# Shaping a nanobody against a DUF1330 domain-containing protein

The site on this DUF1330 domain-containing protein from Rhodobacterales poses a problem of mixed chemistry. It spans helical and strand segments, where methionines, phenylalanines and small aliphatic residues lie among glutamates, an asparagine and accessible backbone groups. A binder has to cover the nonpolar surface without leaving those polar groups stripped of water and short of partners.

Target sequence: MTALIVARFDVKNAEKMNAYATAAGPTVLAHGGEFVAMGEKVGALVGEEEKQSVAMVRFPDVASAKTWFASPEYTACKSLREEAAEMQFTLYETD

Starting nanobody: QVQLVESGGRLVQTGGSLRLSCAASGDISTLLLYGWFRQAPGKEREFVAAIQRFGPRTYYADSVAGRFTISRDNAKNTVALQMNSLKPEDTAIYYCAANRTIDIGSPYRYWGQGTQVTVSS

A model of the two together, with the target as the first chain:
């Protein structure tokens, strides 16, 4: 019943990435999200992965994750996100 | 490329108070957890406290619960440890630590160089 967002990304600008995380982090919390883990790629074991970094964020349900992503406060971070990194977010439902 | 720099360690009397600070710099966007550890002479490094960078949870070792308070200021990228009612057994080198997971039991990836706290009787 929970939701997991897996963000895979390449940082373009470290200073803007820090700013993005600082601005966006509270918006995740406001919608019941929780930061689970961040990582840096060591290598692909099967298949290919082009992005160097990953973040995992858990939400209480898929609806909460979607509401967060569409929210005015997160949408206000979009410009900074695009300047900070090339990002791919995928939303999963988990039990 | 993450640096953690502690400050504020000094000599204090039993019953006194002290505030430690840790500044995080570099590629810190992936940090999710700050922690404080300590190591007394001849002992293993032990957990003191932790705080989620983007969450409400704090954690304390039983030996310091109610006396120490961990806090963070994400605008300044700092974490602090307020230590009250200090005892001689709190004497140790205190280390700031950080990690990319919210699991407080996982080995911490980033460490500062430490700051000495000495509590005299």
């Amino acid at each position: 019943m929970t939701a997991l967002i897996v963000a895979r990304f390449d940082v373009k600008n470290a200073e803007k990435m820090n700013a993005y995380a600082t601005a966006a982090g509270p918006t995740v919390l406001a919608h019941g999200g929780e930061f689970v883990a961040m990582g840096e790629k060591v290598g692909a074991l099967v298949g290919e992965e082009e992005k160097q970094s990953v973040a995992m964020v858990r939400f209480p349900d898929v609806a909460s994750a979607k509401t967060w992503f569409a929210s005015p406060e997160y949408t206000a971070c979009k410009s900074l996100r695009e300047e900070a990194a090339e990002m791919q977010f995928t939303l999963y439902e988990t039990d | 490329q993450v640096q953690l720099v502690e400050s504020g360690g000094r000599l204090v009397q039993t019953g006194g108070s002290l505030r430690l600070s840790c500044a995080a710099s570099g590629d810190i966007s992936t940090l999710l957890l700050y922690g404080w550890f300590r190591q007394a002479p001849g002992k293993e490094r032990e957990f003191v406290a932790a705080i989620q960078r983007f969450g409400p949870r704090t954690y304390y070792a039983d030996s310091v619960a109610g006396r120490f308070t961990i806090s963070r200021d994400n605008a300044k990228n700092t974490v602090a440890l307020q230590m009250n009612s200090l005892k001689p057994e709190d004497t140790a080198i205190y280390y700031c630590a950080a990690n990319r997971t919210i699991d407080i039991g996982s080995p911490y990836r980033y460490w500062g160089q430490g700051t000495q706290v000495t509590v005299s009787s």

All structures and binding effects here are computed rather than measured, and they may be mistaken. Numbering runs sequentially along each chain and follows no antibody scheme.

At the start, the binder's CDR1 meets helical target residues M17 and N18 and strand residues F35, A37 and M38. In CDR2, F54 lies between helix and strand, while R57 forms a salt bridge with target E34. CDR3 meets the strand through R100 and I102. Each candidate is made from, and compared with, the best design so far, called the reference.

## 1. T30M

T30M, in CDR1, is predicted to be beneficial and becomes the reference. Threonine rests against target M38 alone, whereas methionine also reaches G39 and E40. The longer, flexible side chain probably helps by covering more of the strand.

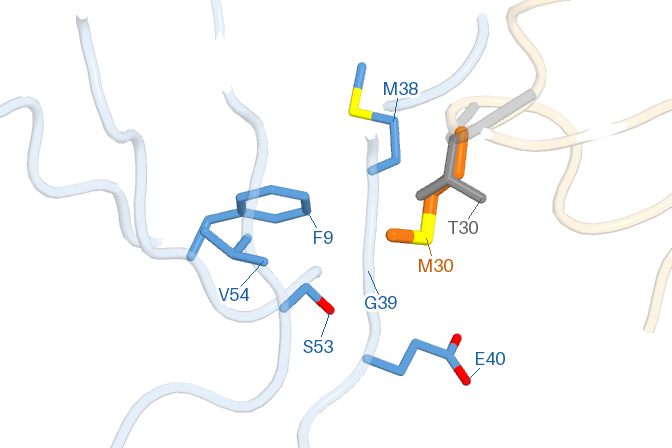
T30M near target F9, M38, G39, E40 and S53, with the old side chain gray, the new one orange and target residues blue. The close-ups each come from a single predicted structure, whose polar contacts are dashed; only those that persist from model to model count as bonds in the text.

## 2. G55L

The CDR2 substitution G55L scores below the reference and is dropped. Glycine only grazes target L29, and the leucine variant cannot be placed reliably, so its contacts offer no explanation. The position may need glycine's small size or backbone freedom.

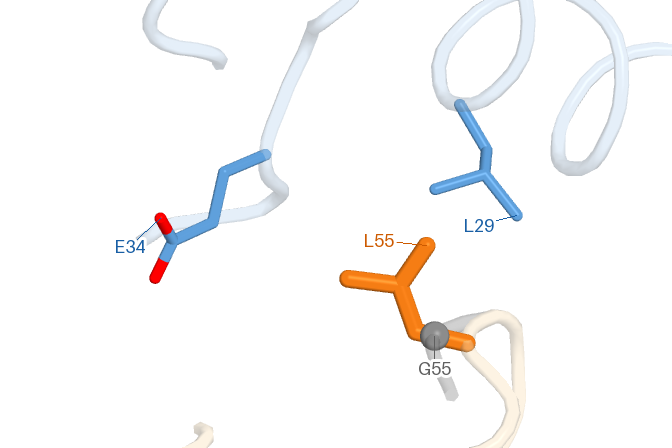
G55L beside target L29 and E34.

## 3. I102P

I102P, in CDR3, is computed to be favorable and is carried forward. In the reference, isoleucine leans on target E34. Proline sits against V36 instead, while binder R100 loses its packing with target M38. Since the contacts show no obvious net gain, the benefit may come from the proline ring restricting the loop to a suitable shape.

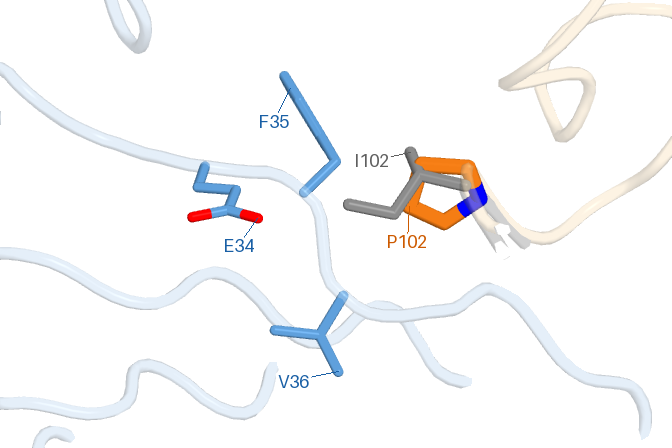
I102P alongside target E34, F35 and V36.

## 4. F54Q

F54Q, in CDR2, is predicted to be neutral, so phenylalanine stays. Its ring covers target A21, T22, G25, P26 and F35. Glutamine keeps the F35 contact and hydrogen-bonds to the A21 backbone. Elsewhere, binder R100 regains packing with target M38, and binder S29 loses packing with target N18. The new hydrogen bond may offset some of the lost nonpolar coverage.

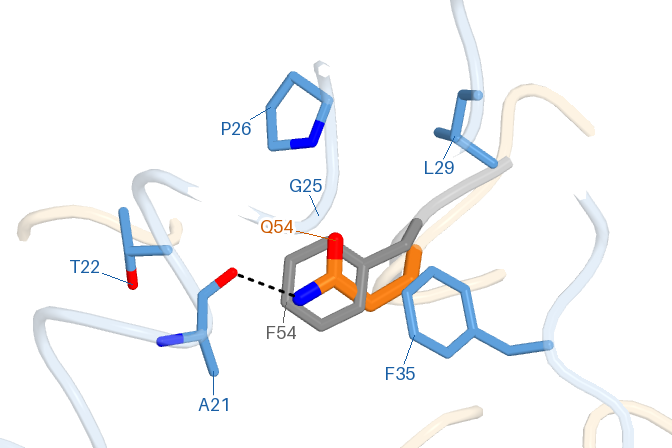
F54Q among target A21, T22, G25, P26 and F35.

## 5. P102V

P102V is predicted to destabilize the complex, and proline is retained. Proline's contact with target V36 gives way to glancing contacts with E34, F35 and V36. Binder R100 again settles against target M38, and binder S29 loses its packing with target N18. Valine is nonpolar and close to proline in size, which suggests that the ring's geometry is what matters.

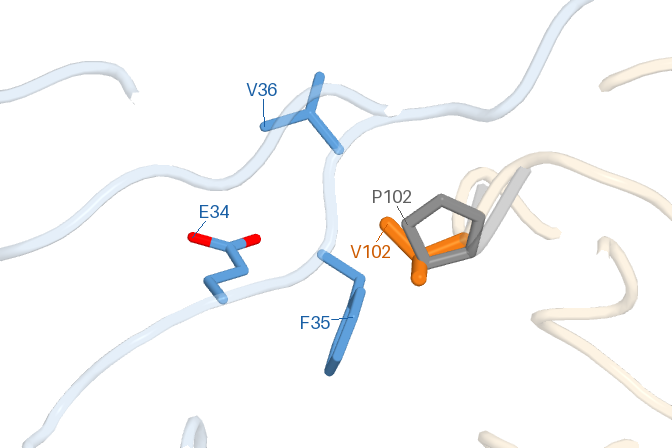
P102V next to target E34, F35 and V36.

## 6. R57K

With R57K in CDR2, the candidate scores level with the reference and is not adopted. Arginine only brushes target E34 in this reference, and lysine finds no lasting partner. Giving up so marginal a contact, with the positive charge preserved, apparently costs little.

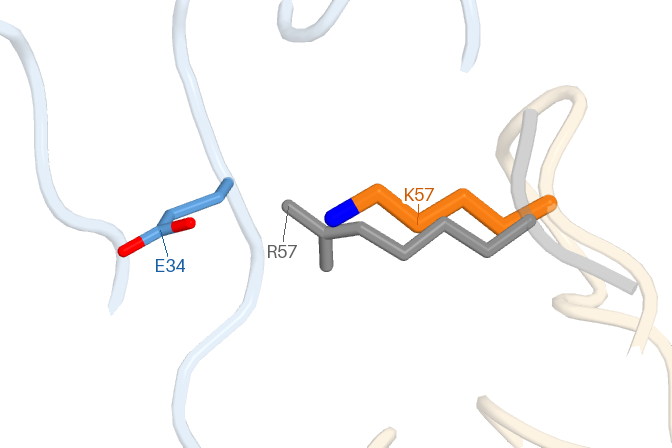
R57K and target E34.

## 7. M30T

The reversion M30T is computed to be unfavorable, so methionine remains. Threonine keeps the contact with target M38 but loses G39 and E40. This mirrors the first candidate and supports the inference that reach along the strand is useful.

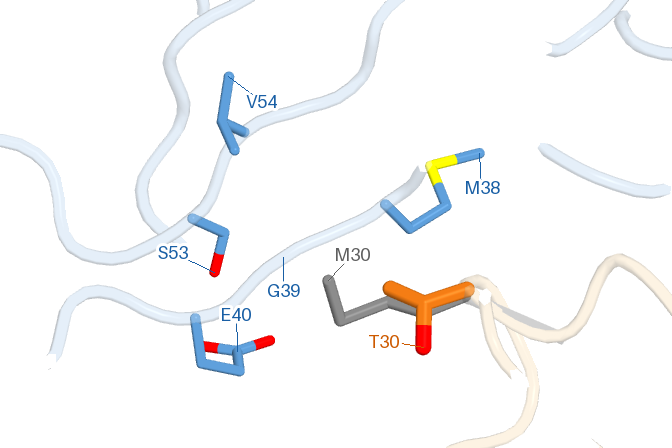
M30T near target M38, G39, E40, S53 and V54.

## 8. G55I

G55I is predicted to be deleterious, and glycine is kept. Isoleucine makes fuller contact with target L29 than glycine does, but binder F54 loses target T22, and binder R100 loses its backbone hydrogen bond to target M38. As may also be true of leucine, a bulky residue here seems to disturb how the nanobody seats.

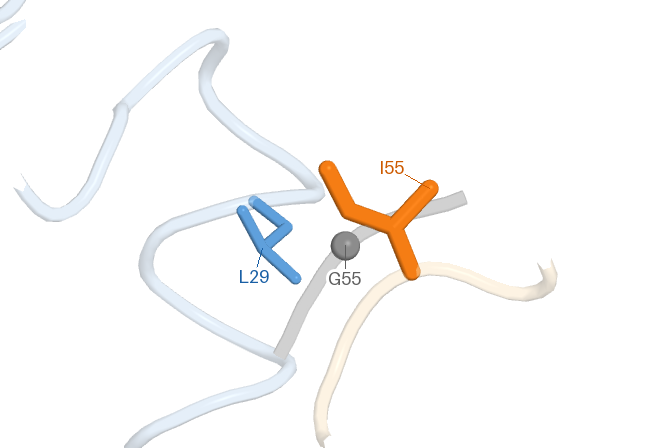
G55I beside target L29.

## 9. L32K

L32K, in CDR1, scores far below the reference and is discarded. Leucine nestles against target F35, A37 and M38, while the lysine variant yields no dependable binding geometry. A likely cause is the cost of removing water from a charged amine on a nonpolar patch.

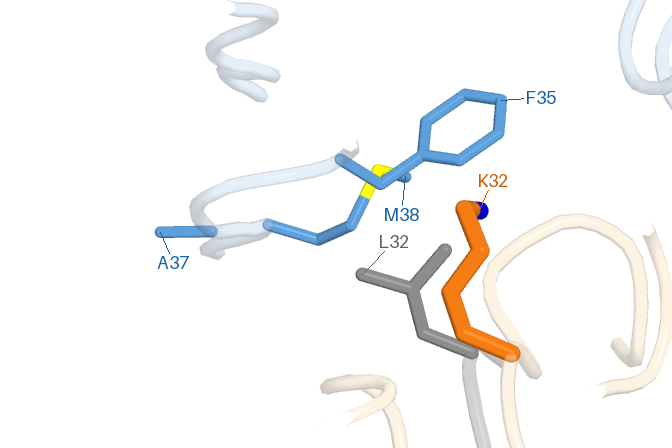
L32K at target F35, A37 and M38.

## 10. I28V

The CDR1 substitution I28V is predicted to be neutral, leaving the reference unchanged. Both residues lie against target N18 and hydrogen-bond to it through their backbone, although binder M30 loses touch with target E40. Isoleucine's extra carbon appears dispensable.

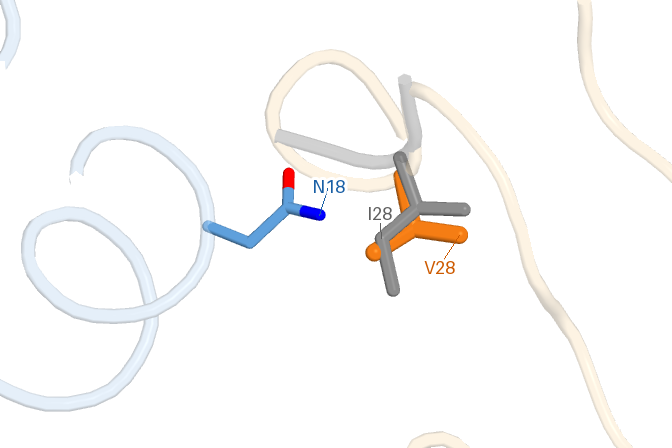
I28V next to target N18.

## 11. R100L

R100L, in CDR3, is predicted to stabilize the complex and joins the reference. Leucine preserves the backbone-to-backbone hydrogen bond with target M38 and adds packing against that residue. Binder M30 also gains target F9 and S53, while binder S29 loses packing with target N18. A compact nonpolar side chain plausibly suits the target methionine better than a long, charged one.

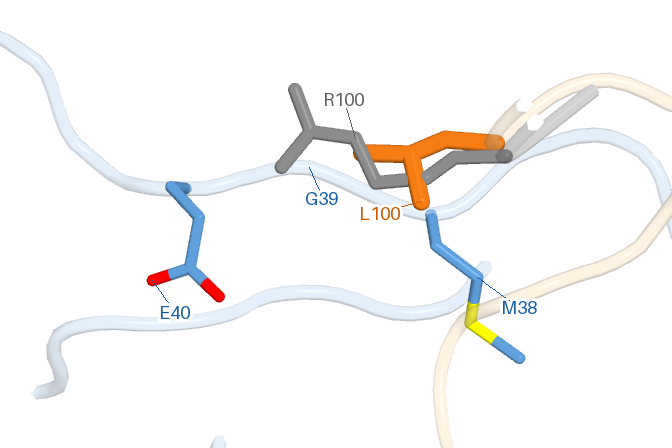
R100L alongside target M38, G39 and E40.

## 12. I28L

I28L is computed to be strongly unfavorable and is not kept. Isoleucine's packing and backbone hydrogen bond with target N18 dwindle to a faint contact, and binder M30 loses target F9 and S53. The two side chains are isomers, so shape is the likelier cause than size, perhaps through a shift of CDR1.

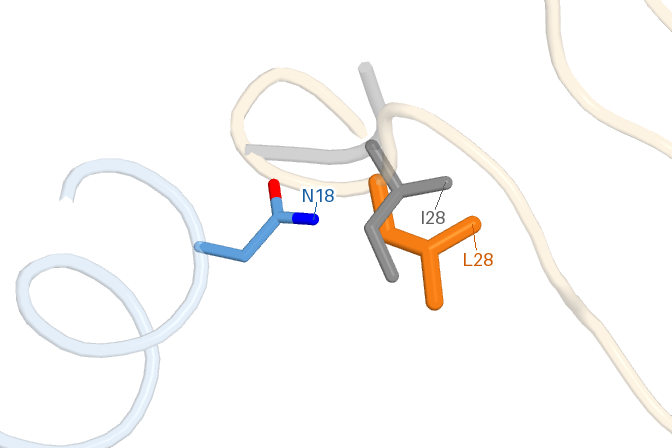
I28L beside target N18.

## 13. T58I and Y108F

Together, T58I in CDR2 and Y108F in CDR3 score above the reference, and both are carried forward. Neither position engages the target consistently, before or after. Around target N18, however, backbone hydrogen bonds from binder G26, I28 and S29 disappear, replaced by hydrogen bonds from binder R53 and N77 and packing from S29.

Each substitution removes a hydroxyl and might act indirectly on loop conformation. The contacts do not explain the gain, and neither substitution can be credited alone.

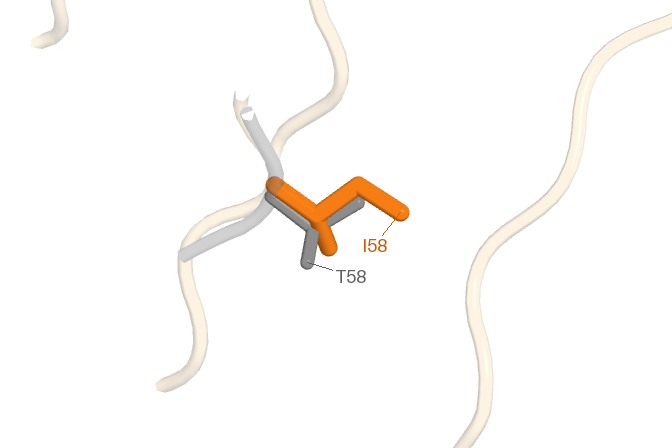
T58I, with no target residue near enough to be drawn.

## 14. I28Y

I28Y is predicted to be beneficial and gives the new reference. Tyrosine keeps isoleucine's contact with target N18, and the backbone hydrogen bonds to N18 return at binder positions 26, 28 and 29. Binder R53 switches from target N18 to T22, binder N77 releases N18, and binder F54 loses target A21. Tyrosine may favor a CDR1 conformation that presents its backbone to the asparagine amide, though why leucine behaves so differently is unclear.

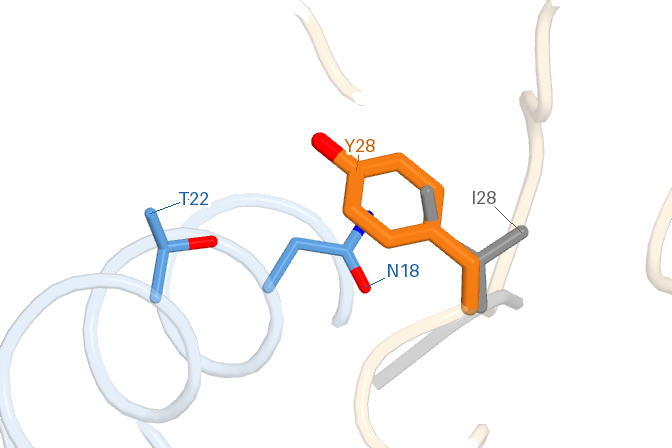
I28Y near target N18 and T22.

## 15. P102K

P102K is predicted to destabilize the complex greatly, so proline stays. Where proline contacts only target V36, lysine lies along E34, F35 and V36, forms a salt bridge with E34 and pairs its backbone with that of V36. These added contacts do not account for the outcome. Lost loop restraint and the cost of desolvating lysine may outweigh them.

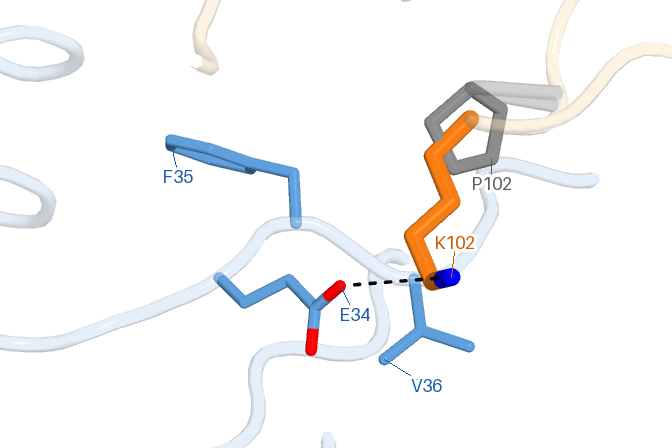
P102K alongside target E34, F35 and V36.

## 16. R57K and P102Y

The candidate combining R57K and P102Y scores far below the reference, and neither substitution is kept. Arginine forms a salt bridge with target E34 in this reference, which lysine does not maintain. Tyrosine trades proline's contact with target V36 for E34 and F35, and binder T101 gains a hydrogen bond to the V36 backbone.

A penalty for losing proline would fit the other variants at 102. However, R57K was neutral when arginine had only a marginal contact to lose, so either substitution could contribute here.

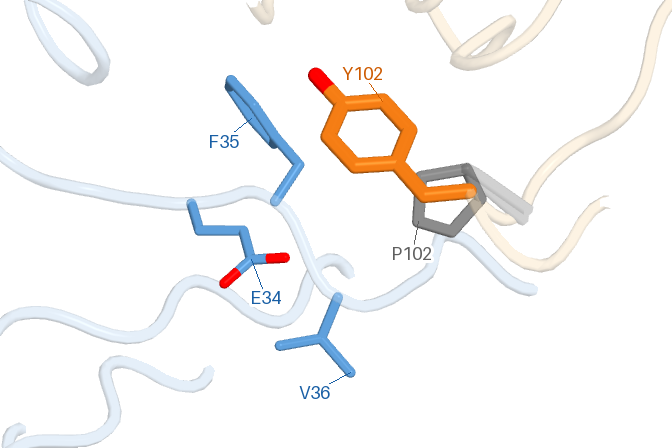
P102Y next to target E34, F35 and V36.

## The resulting design

The best design is candidate 14, which carries I28Y, T30M, T58I, R100L, I102P and Y108F. It scores far above the starting nanobody, and its interface is predicted with confidence.

Final sequence: QVQLVESGGRLVQTGGSLRLSCAASGDYSMLLLYGWFRQAPGKEREFVAAIQRFGPRIYYADSVAGRFTISRDNAKNTVALQMNSLKPEDTAIYYCAANLTPDIGSPFRYWGQGTQVTVSS

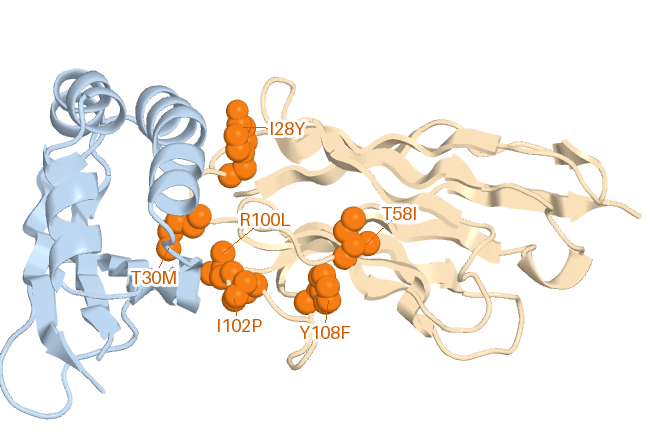
The whole final complex, with the target pale blue, the binder pale orange and side chains that differ from the start shown as orange spheres.

## What this target wants from a binder

Along the target's strand, the predictions favor nonpolar binder side chains: L32 against F35, A37 and M38, a long M30 extending over M38 to E40 and toward F9 and S53, and L100 adding packing to its backbone hydrogen bond with M38. At binder position 102 they favor proline against target V36, possibly for its rigidity.

On the helical side, the favored arrangement offers the CDR1 backbone to target N18, with tyrosine preferred at binder position 28. Binder F54 spans helix and strand, though glutamine scores about as well. Binder R53 and R57 supply polar partners for target T22 and E34, but their individual value is not established. Binder I58 and F108 are supported only as a pair.

The predictions argue against lysine at binder position 32, bulky aliphatic residues in place of G55, leucine at 28, a return to threonine at 30 and the tested replacements of P102. At 55 and 102, even variants that add local contacts score lower, so a new contact is best judged together with its effect on the loop and the rest of the interface.